Student: The target is nicotinate phosphoribosyltransferase from Aquificae: MIYFISDTHLYHTNIIKLNPLVRKPHFEELILEELERTLSDGDILYHLGDFTWQLYDPEGFLERWKELRGKKVLLMGNHDHRFGDAILGEFFDEVHEFSLVLEAGGLKVLLSHYPALDLRTERFPERQRRVEEEFFERGCDLLIHGHVHYNGGAPMCGCDRKGIPCLNVNVELHGFKPVSLREAVESLGVSTPVRTRRAPEDIK

The starting design is a 74-residue minibinder: SAYELYERAHRMMERFTVEEFQRMRELAEAFARDGSAVDAIRELFGEEFLRILEEVKREVGGDIERFDDLIVDP

Backbone model:
Amino acid sequence: MIYFISDTHLYHTNIIKLNPLVRKPHFEELILEELERTLSDGDILYHLGDFTWQLYDPEGFLERWKELRGKKVLLMGNHDHRFGDAILGEFFDEVHEFSLVLEAGGLKVLLSHYPALDLRTERFPERQRRVEEEFFERGCDLLIHGHVHYNGGAPMCGCDRKGIPCLNVNVELHGFKPVSLREAVESLGVSTPVRTRRAPEDIK
Amino acid sequence: SAYELYERAHRMMERFTVEEFQRMRELAEAFARDGSAVDAIRELFGEEFLRILEEVKREVGGDIERFDDLIVDP
Repeated sequence: MIYFISDTHLYHTNIIKLNPLVRKPHFEELILEELERTLSDGDILYHLGDFTWQLYDPEGFLERWKELRGKKVLLMGNHDHRFGDAILGEFFDEVHEFSLVLEAGGLKVLLSHYPALDLRTERFPERQRRVEEEFFERGCDLLIHGHVHYNGGAPMCGCDRKGIPCLNVNVELHGFKPVSLREAVESLGVSTPVRTRRAPEDIK
Repeated sequence: SAYELYERAHRMMERFTVEEFQRMRELAEAFARDGSAVDAIRELFGEEFLRILEEVKREVGGDIERFDDLIVDP
């Protein structure tokens, strides 16, 4: 099985102040419990960035992360660049600096920490433009991303305004659980395809 | 480095209330965009915090996205 998660922010105390309605004290325990329940040998977890604020592990969260079943792949978020490849390699089997195209379920899926359009702000056009350009140049069918946090039920990303079907897998939006590939494909409102498809010209 | 400045700023922010944290984000956004809000930041959060924001802005070379990653949306 293929799973996606994002914005775990282990040990990140200020993240609670950013999102106090959903990020409660002990949110790390919820995340790890759900991952321990969900992941089996042979599974692949894509972490779409912003893993941990620190390496000091007084609660054992990072040790429990290392003990998770399955393969773990990181797409770096803005906070992950604080750590070197050797350090990140202790927690992940693969590390990608910006994006990855996954061919699965008959789809080309672009994985990125960043959306193609962030409705919270008009600033950050370069990362958004890069995601948009890669989506179309690679002929992708779906963008899966994180970065954008819960905002009181208001619309948070506008990738659809650019003709980009997307799913935000930030834990804040999914009860602190990983999202399966099946769930991500179902979010498009289509049956799970069994064939690789080219990006249609009518999708922008 | 910008990460060291971020860590100093982040430790100072740990003492902010939720309201102070949200006000800081608004003022820091304006500061990064056009250099405004200097007097408000100094008055509300002190000279040392303002100096850290000025140093972060210099370190990122005017890259607003990096400034916001480090300060506004940590």

Where do they meet?

Tutor: Every structure and binding effect here is computed, not measured. The binder's first two helices meet target Asn14, Lys17 and Leu18, with helix 1 also reaching target Trp53 and Arg82. Helix 5 and the tail face target Asn78, His79, Arg123, Phe124 and Arg127.

Student: What do the binder mutations His10Asn, Glu14Val and Asp73Ser do together?

Tutor: In helix 1, His10 hydrogen-bonds to target Asn14, and Glu14's backbone to target Lys17; the tail's Asp73 only grazes the target. The variant underperforms in silico, with no reliable binding arrangement, and the blame cannot be apportioned.

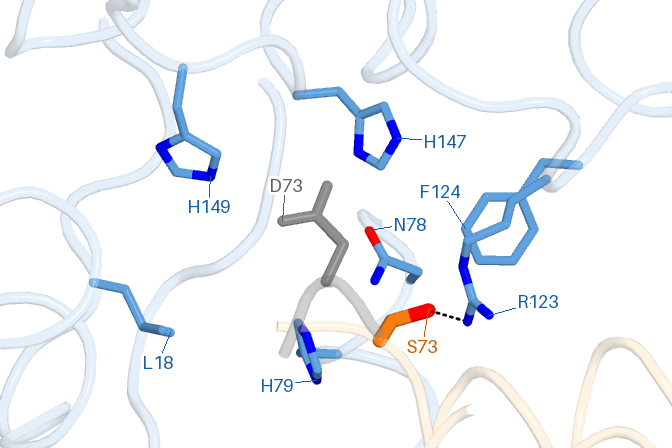
Asp73Ser near target Asn78 and His79, with the old side chain gray, the new orange and target residues blue. Dashes in these pictures mark polar contacts in a single prediction; the discussion ignores those that don't recur across predictions.

Student: And Asp73Tyr alone?

Tutor: Asp73 brushes target Asn78, His79, Arg120 and His147. The predicted effect is neutral. Tyrosine rests against target Arg120 and Phe124, but binder Asp68 loses its packing with target Arg123, perhaps cancelling the gain.

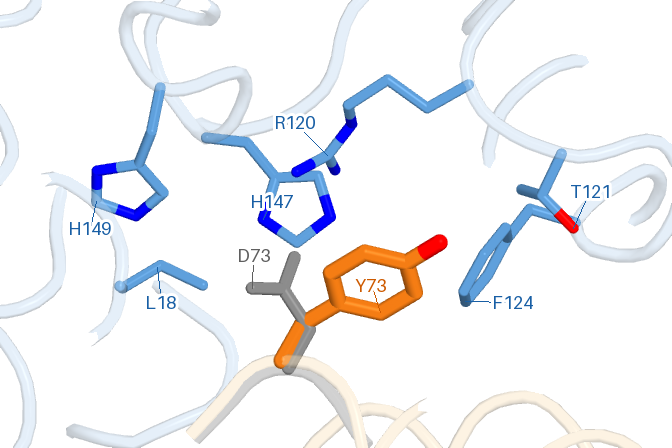
Asp73Tyr near target Arg120 and Phe124.

Student: What about Tyr3Leu, Tyr6Leu and Glu65Leu?

Tutor: Tyr3 lies against target Arg82, Tyr6 skims target Trp53, and Glu65 in helix 5 meets target Phe124. The set is expected to hurt. Its placement becomes uncertain, so contacts cannot explain why.

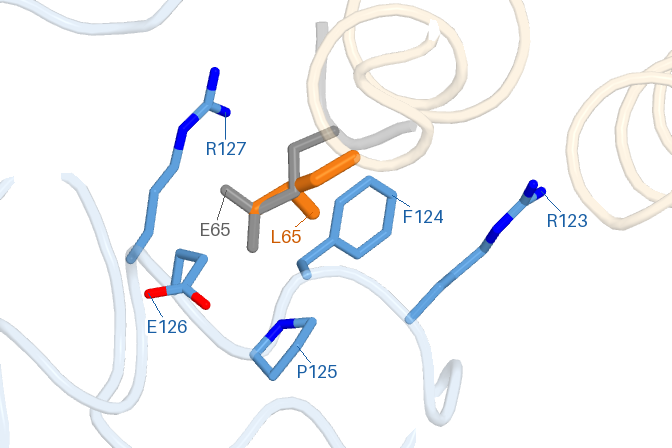
Glu65Leu overlaid on the earlier pose, near target Phe124 and Arg127.

Student: And Tyr3Leu by itself?

Tutor: Replacing the ring beside target Arg82 leaves the prediction about level. Leucine hardly reaches that arginine, suggesting that this packing is dispensable and that the previous setback involves the other mutations.

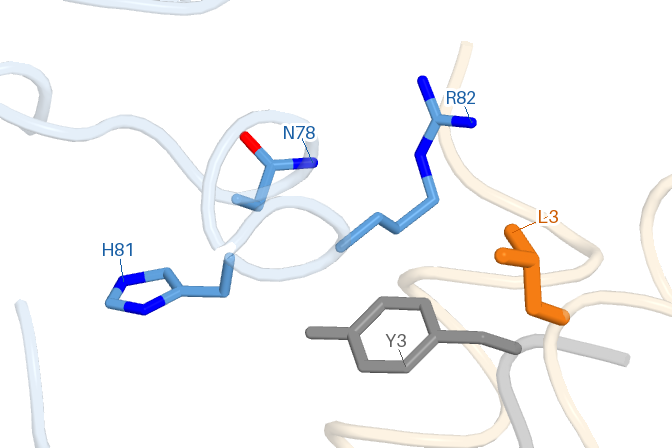
Tyr3Leu near target His81 and Arg82.

Student: How does Glu65Asp fare?

Tutor: Glu65 leans on target Phe124. This variant outperforms the start in silico by a wide margin and becomes the current lead. Asp65 keeps that contact, while binder Gln22, Val72 and Asp73 gain contacts with target Leu18, Arg123 and Asn78, respectively. Although binder Asp68 loses a salt bridge and Asp69 a hydrogen bond, the shorter acid may let the whole binder settle better.

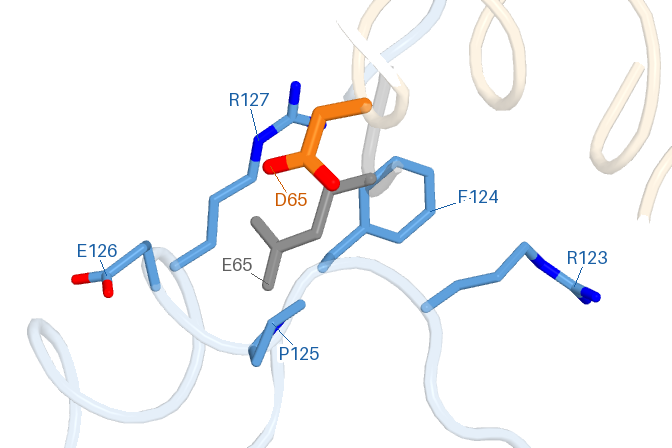
Glu65Asp near target Phe124 and Arg127.

Student: What happens with His10Arg?

Tutor: His10 hydrogen-bonds to target Asn14 and sits against target Trp53. The predicted effect is strongly negative, and no dependable pose remains. A long, charged side chain probably fits poorly where a compact ring sits.

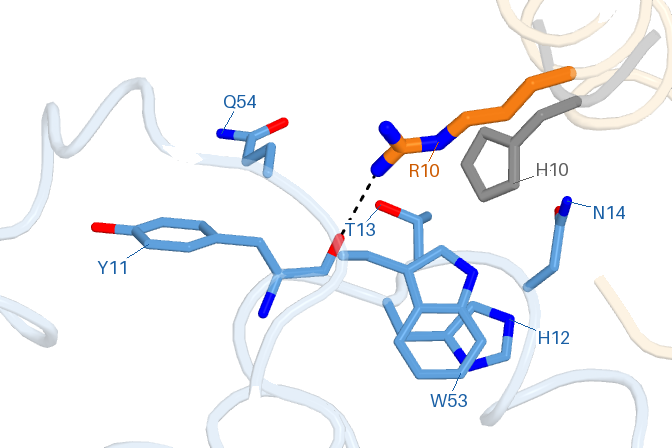
His10Arg near target Asn14 and Trp53.

Student: And Phe21Glu, in helix 2?

Tutor: Phe21 covers target Asn14, Lys17 and Leu18. The mutation is expected to hurt greatly. Glutamate hydrogen-bonds to that asparagine and still touches the leucine, but binder His10 and Met13 lose backbone bonds to the target. A charge probably substitutes poorly for the broad nonpolar ring.

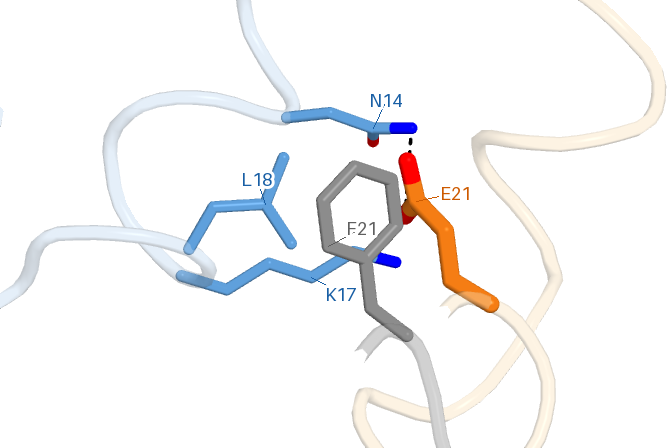
Phe21Glu near target Asn14, Lys17 and Leu18.

Student: What about Met13Asn?

Tutor: Met13, in helix 1, bonds through its backbone to target Lys17. The variant underperforms badly in silico. Asparagine bonds to target Asn14 instead, and other links vanish, including binder Glu7's salt bridge with target Arg82. Methionine may help hold the helix in position.

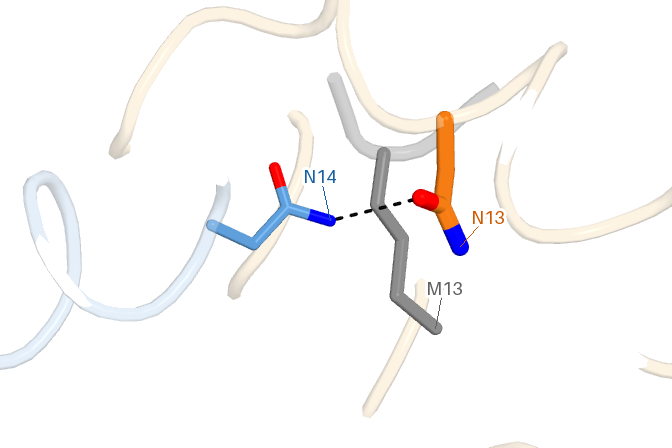
Met13Asn near target Asn14.

Student: What does Pro74Ala do?

Tutor: Pro74 ends the tail, its backbone bonded to target His79. The predicted effect is sharply negative, leaving the docking unresolved. Proline's ring may supply rigidity and bulk that alanine lacks.

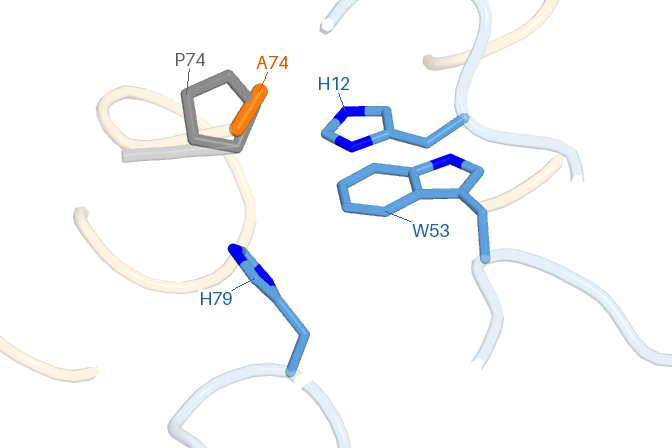
Pro74Ala near target His12, Trp53 and His79.

Student: And Glu14Tyr, Phe16Gln and Arg33Gln together?

Tutor: Glu14's backbone bonds to target Lys17, which the loop residue Phe16 just brushes; Arg33 in helix 2 grazes target Arg123. This combination is expected to hurt severely. No convincing complex forms, and no single mutation can be blamed.

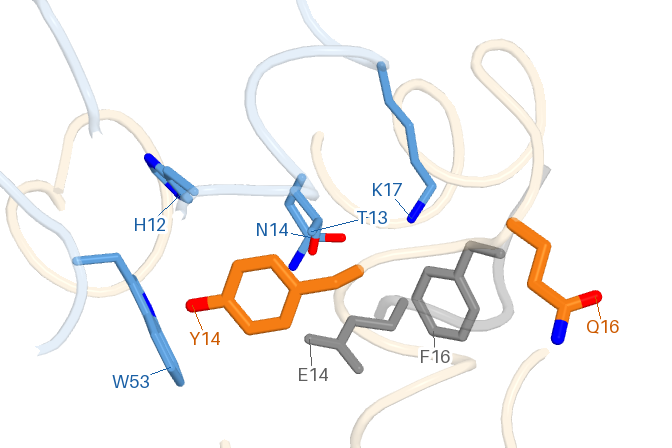
Glu14Tyr and Phe16Gln overlaid on the earlier pose, near target Asn14 and Lys17.

Student: How about Tyr6Ser, Phe16Gln and Asp69Ser?

Tutor: Tyr6 now contacts target Trp53 and Arg82, and Phe16 skims target Lys17. Asp69, in helix 5, touches target Asn78 and Phe124 and pairs with target Arg127. In silico, the variant greatly underperforms the current lead. Ser6 scarcely reaches its neighbours, while Ser69 hydrogen-bonds to target Asn78 but forms no salt bridge. Lost packing and lost charge could both contribute.

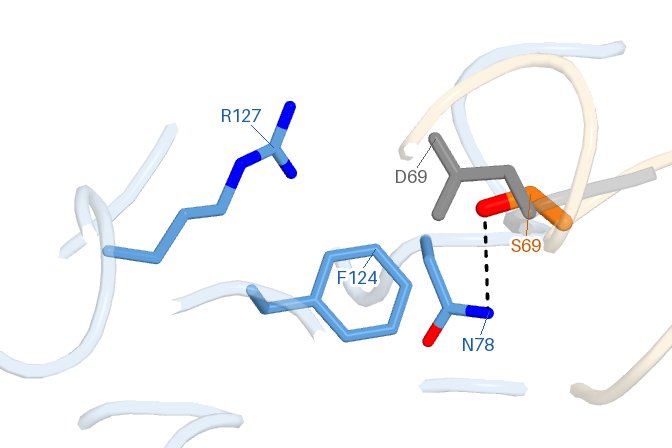
Asp69Ser near target Asn78, Phe124 and Arg127.

Student: And Arg11Glu?

Tutor: Arg11, in helix 1, has no persistent target contact. The predicted effect is negative. Glutamate has none either, so contacts do not explain this result.

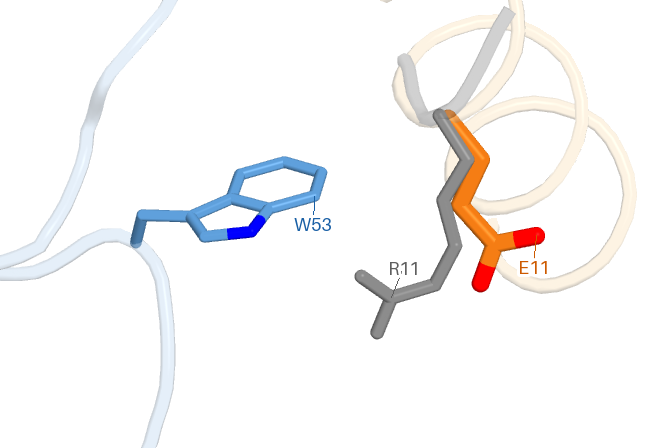
Arg11Glu near target Trp53.

Student: What about Asp69Tyr?

Tutor: This replaces the acid paired with target Arg127, and is expected to hurt substantially. The binder has no trustworthy placement, plausibly because a bulky neutral ring both breaks the salt bridge and crowds the site.

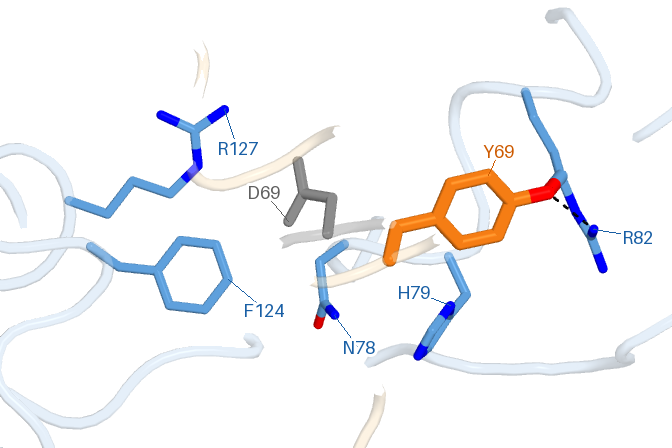
Asp69Tyr near target Asn78, Phe124 and Arg127.

Student: How does Gln22His fare?

Tutor: From helix 2, Gln22 hydrogen-bonds to the backbone of target Lys17 and Leu18. The predicted effect is positive, making this the current lead. Histidine keeps those bonds and also nestles against target Leu18, as binder Pro74 now does. The ring seems to add packing without sacrificing polar contacts there.

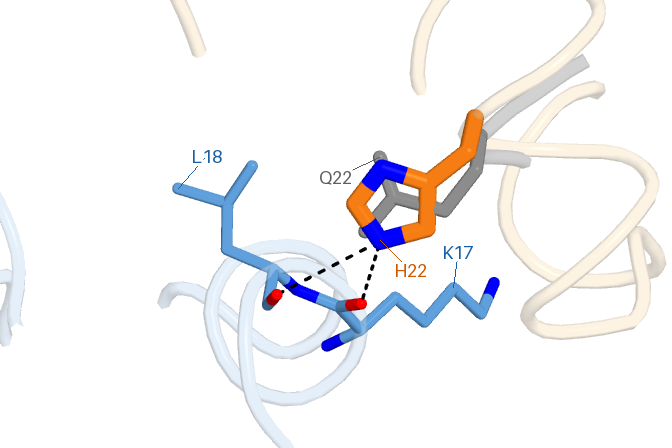
Gln22His near target Lys17 and Leu18.

Student: And Tyr3Glu, His22Asn and Pro74Ile?

Tutor: Tyr3 contacts target His81 and Arg82, His22 holds target Lys17 and Leu18, and Pro74 meets target Leu18 and His79. The variant underperforms in silico. Glu3 and Asn22 make no lasting contacts, and Ile74 touches target His12 instead. Any of these losses could matter.

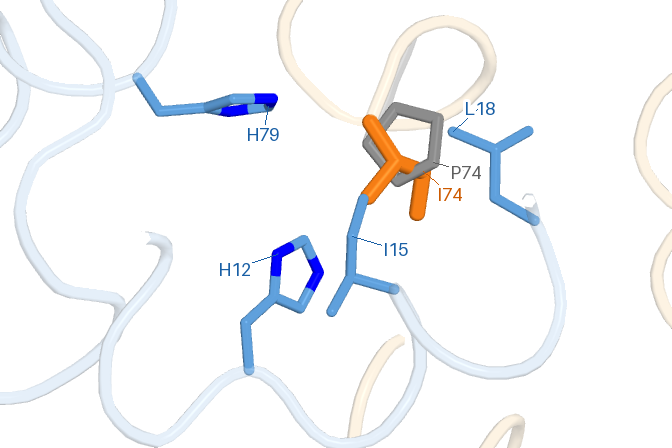
Pro74Ile near target His12, Leu18 and His79.

Student: What about Tyr3Phe, Tyr6Gln and Ile64Arg?

Tutor: Tyr3 bonds to target His81's backbone and leans on target Arg82; Tyr6 contacts target Trp53, His79 and Arg82; Ile64, in helix 5, has no stable target partner. The trio is expected to help and gives the current lead. Phe3 retains the packing, Arg64 stays unengaged, and Gln6 lies against target Trp53 while hydrogen-bonding to target Arg82. That bond may contribute, though this variant cannot isolate it.

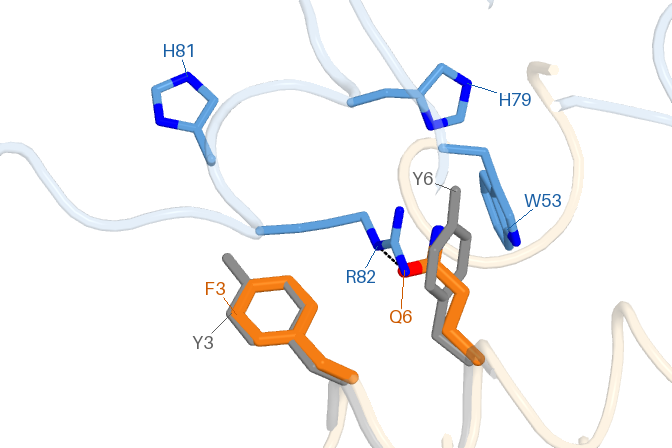
Tyr6Gln and Tyr3Phe near target Trp53 and Arg82.

Student: What does the reversal Phe3Tyr do?

Tutor: Phe3 rests on target Arg82. The prediction is essentially unchanged, so Phe3 stays. The restored hydroxyl bonds to target His81's backbone but apparently adds little.

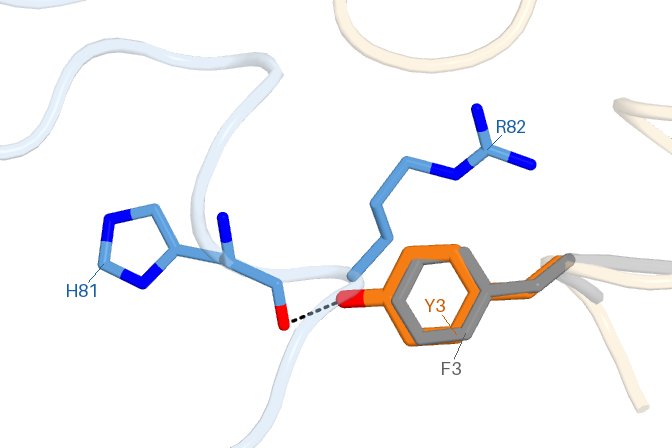
Phe3Tyr near target His81 and Arg82.

Student: And Arg64Ile?

Tutor: Arg64 makes no consistent target contact. The predicted effect is neutral, so Arg64 stays; isoleucine is equally unengaged. Together, the reversals point to Tyr6Gln as the likely source of the trio's gain, although it never appears alone.

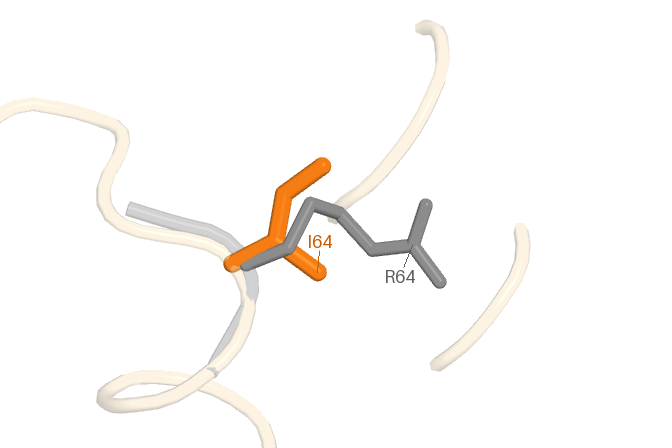
Arg64Ile, with no target residue close enough to draw.

Student: Which design is best overall?

Tutor: The one carrying Tyr3Phe, Tyr6Gln, Gln22His, Ile64Arg and Glu65Asp. It far outperforms the start in silico, with a confidently modelled interface. Its sequence is: SAFELQERAHRMMERFTVEEFHRMRELAEAFARDGSAVDAIRELFGEEFLRILEEVKREVGGDRDRFDDLIVDP

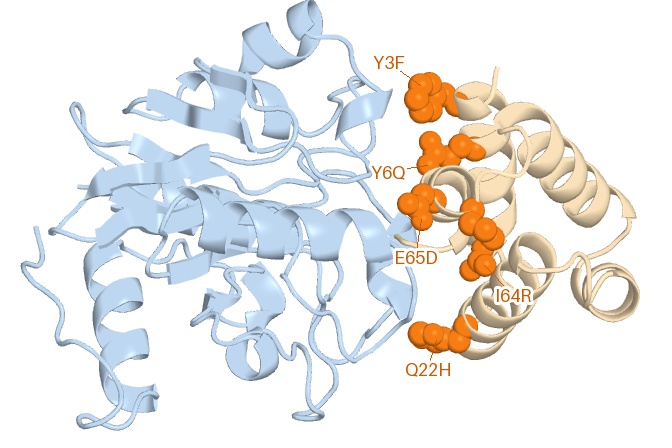
The final complex, target pale blue and binder pale orange, with side chains that differ from the start as orange spheres.

Student: So what does this target want from a binder?

Tutor: The predictions favor short acids at binder positions 65 and 69, against target Phe124, with Asp69 pairing with target Arg127. Along the target's Asn14 to Leu18 stretch, they favor the binder's compact His10, nonpolar Met13 and Phe21, and a His22 that both bonds and packs. They also favor binder Pro74 beside target His79, and probably Gln6 between target Trp53 and Arg82. Binder positions 3 and 64 tolerate some variety.

They disfavor arginine at binder position 10, glutamate at 11 or 21, asparagine at 13, tyrosine at 69 and alanine at 74. An added hydrogen bond does not by itself improve predicted binding, especially when it costs existing packing or backbone bonds.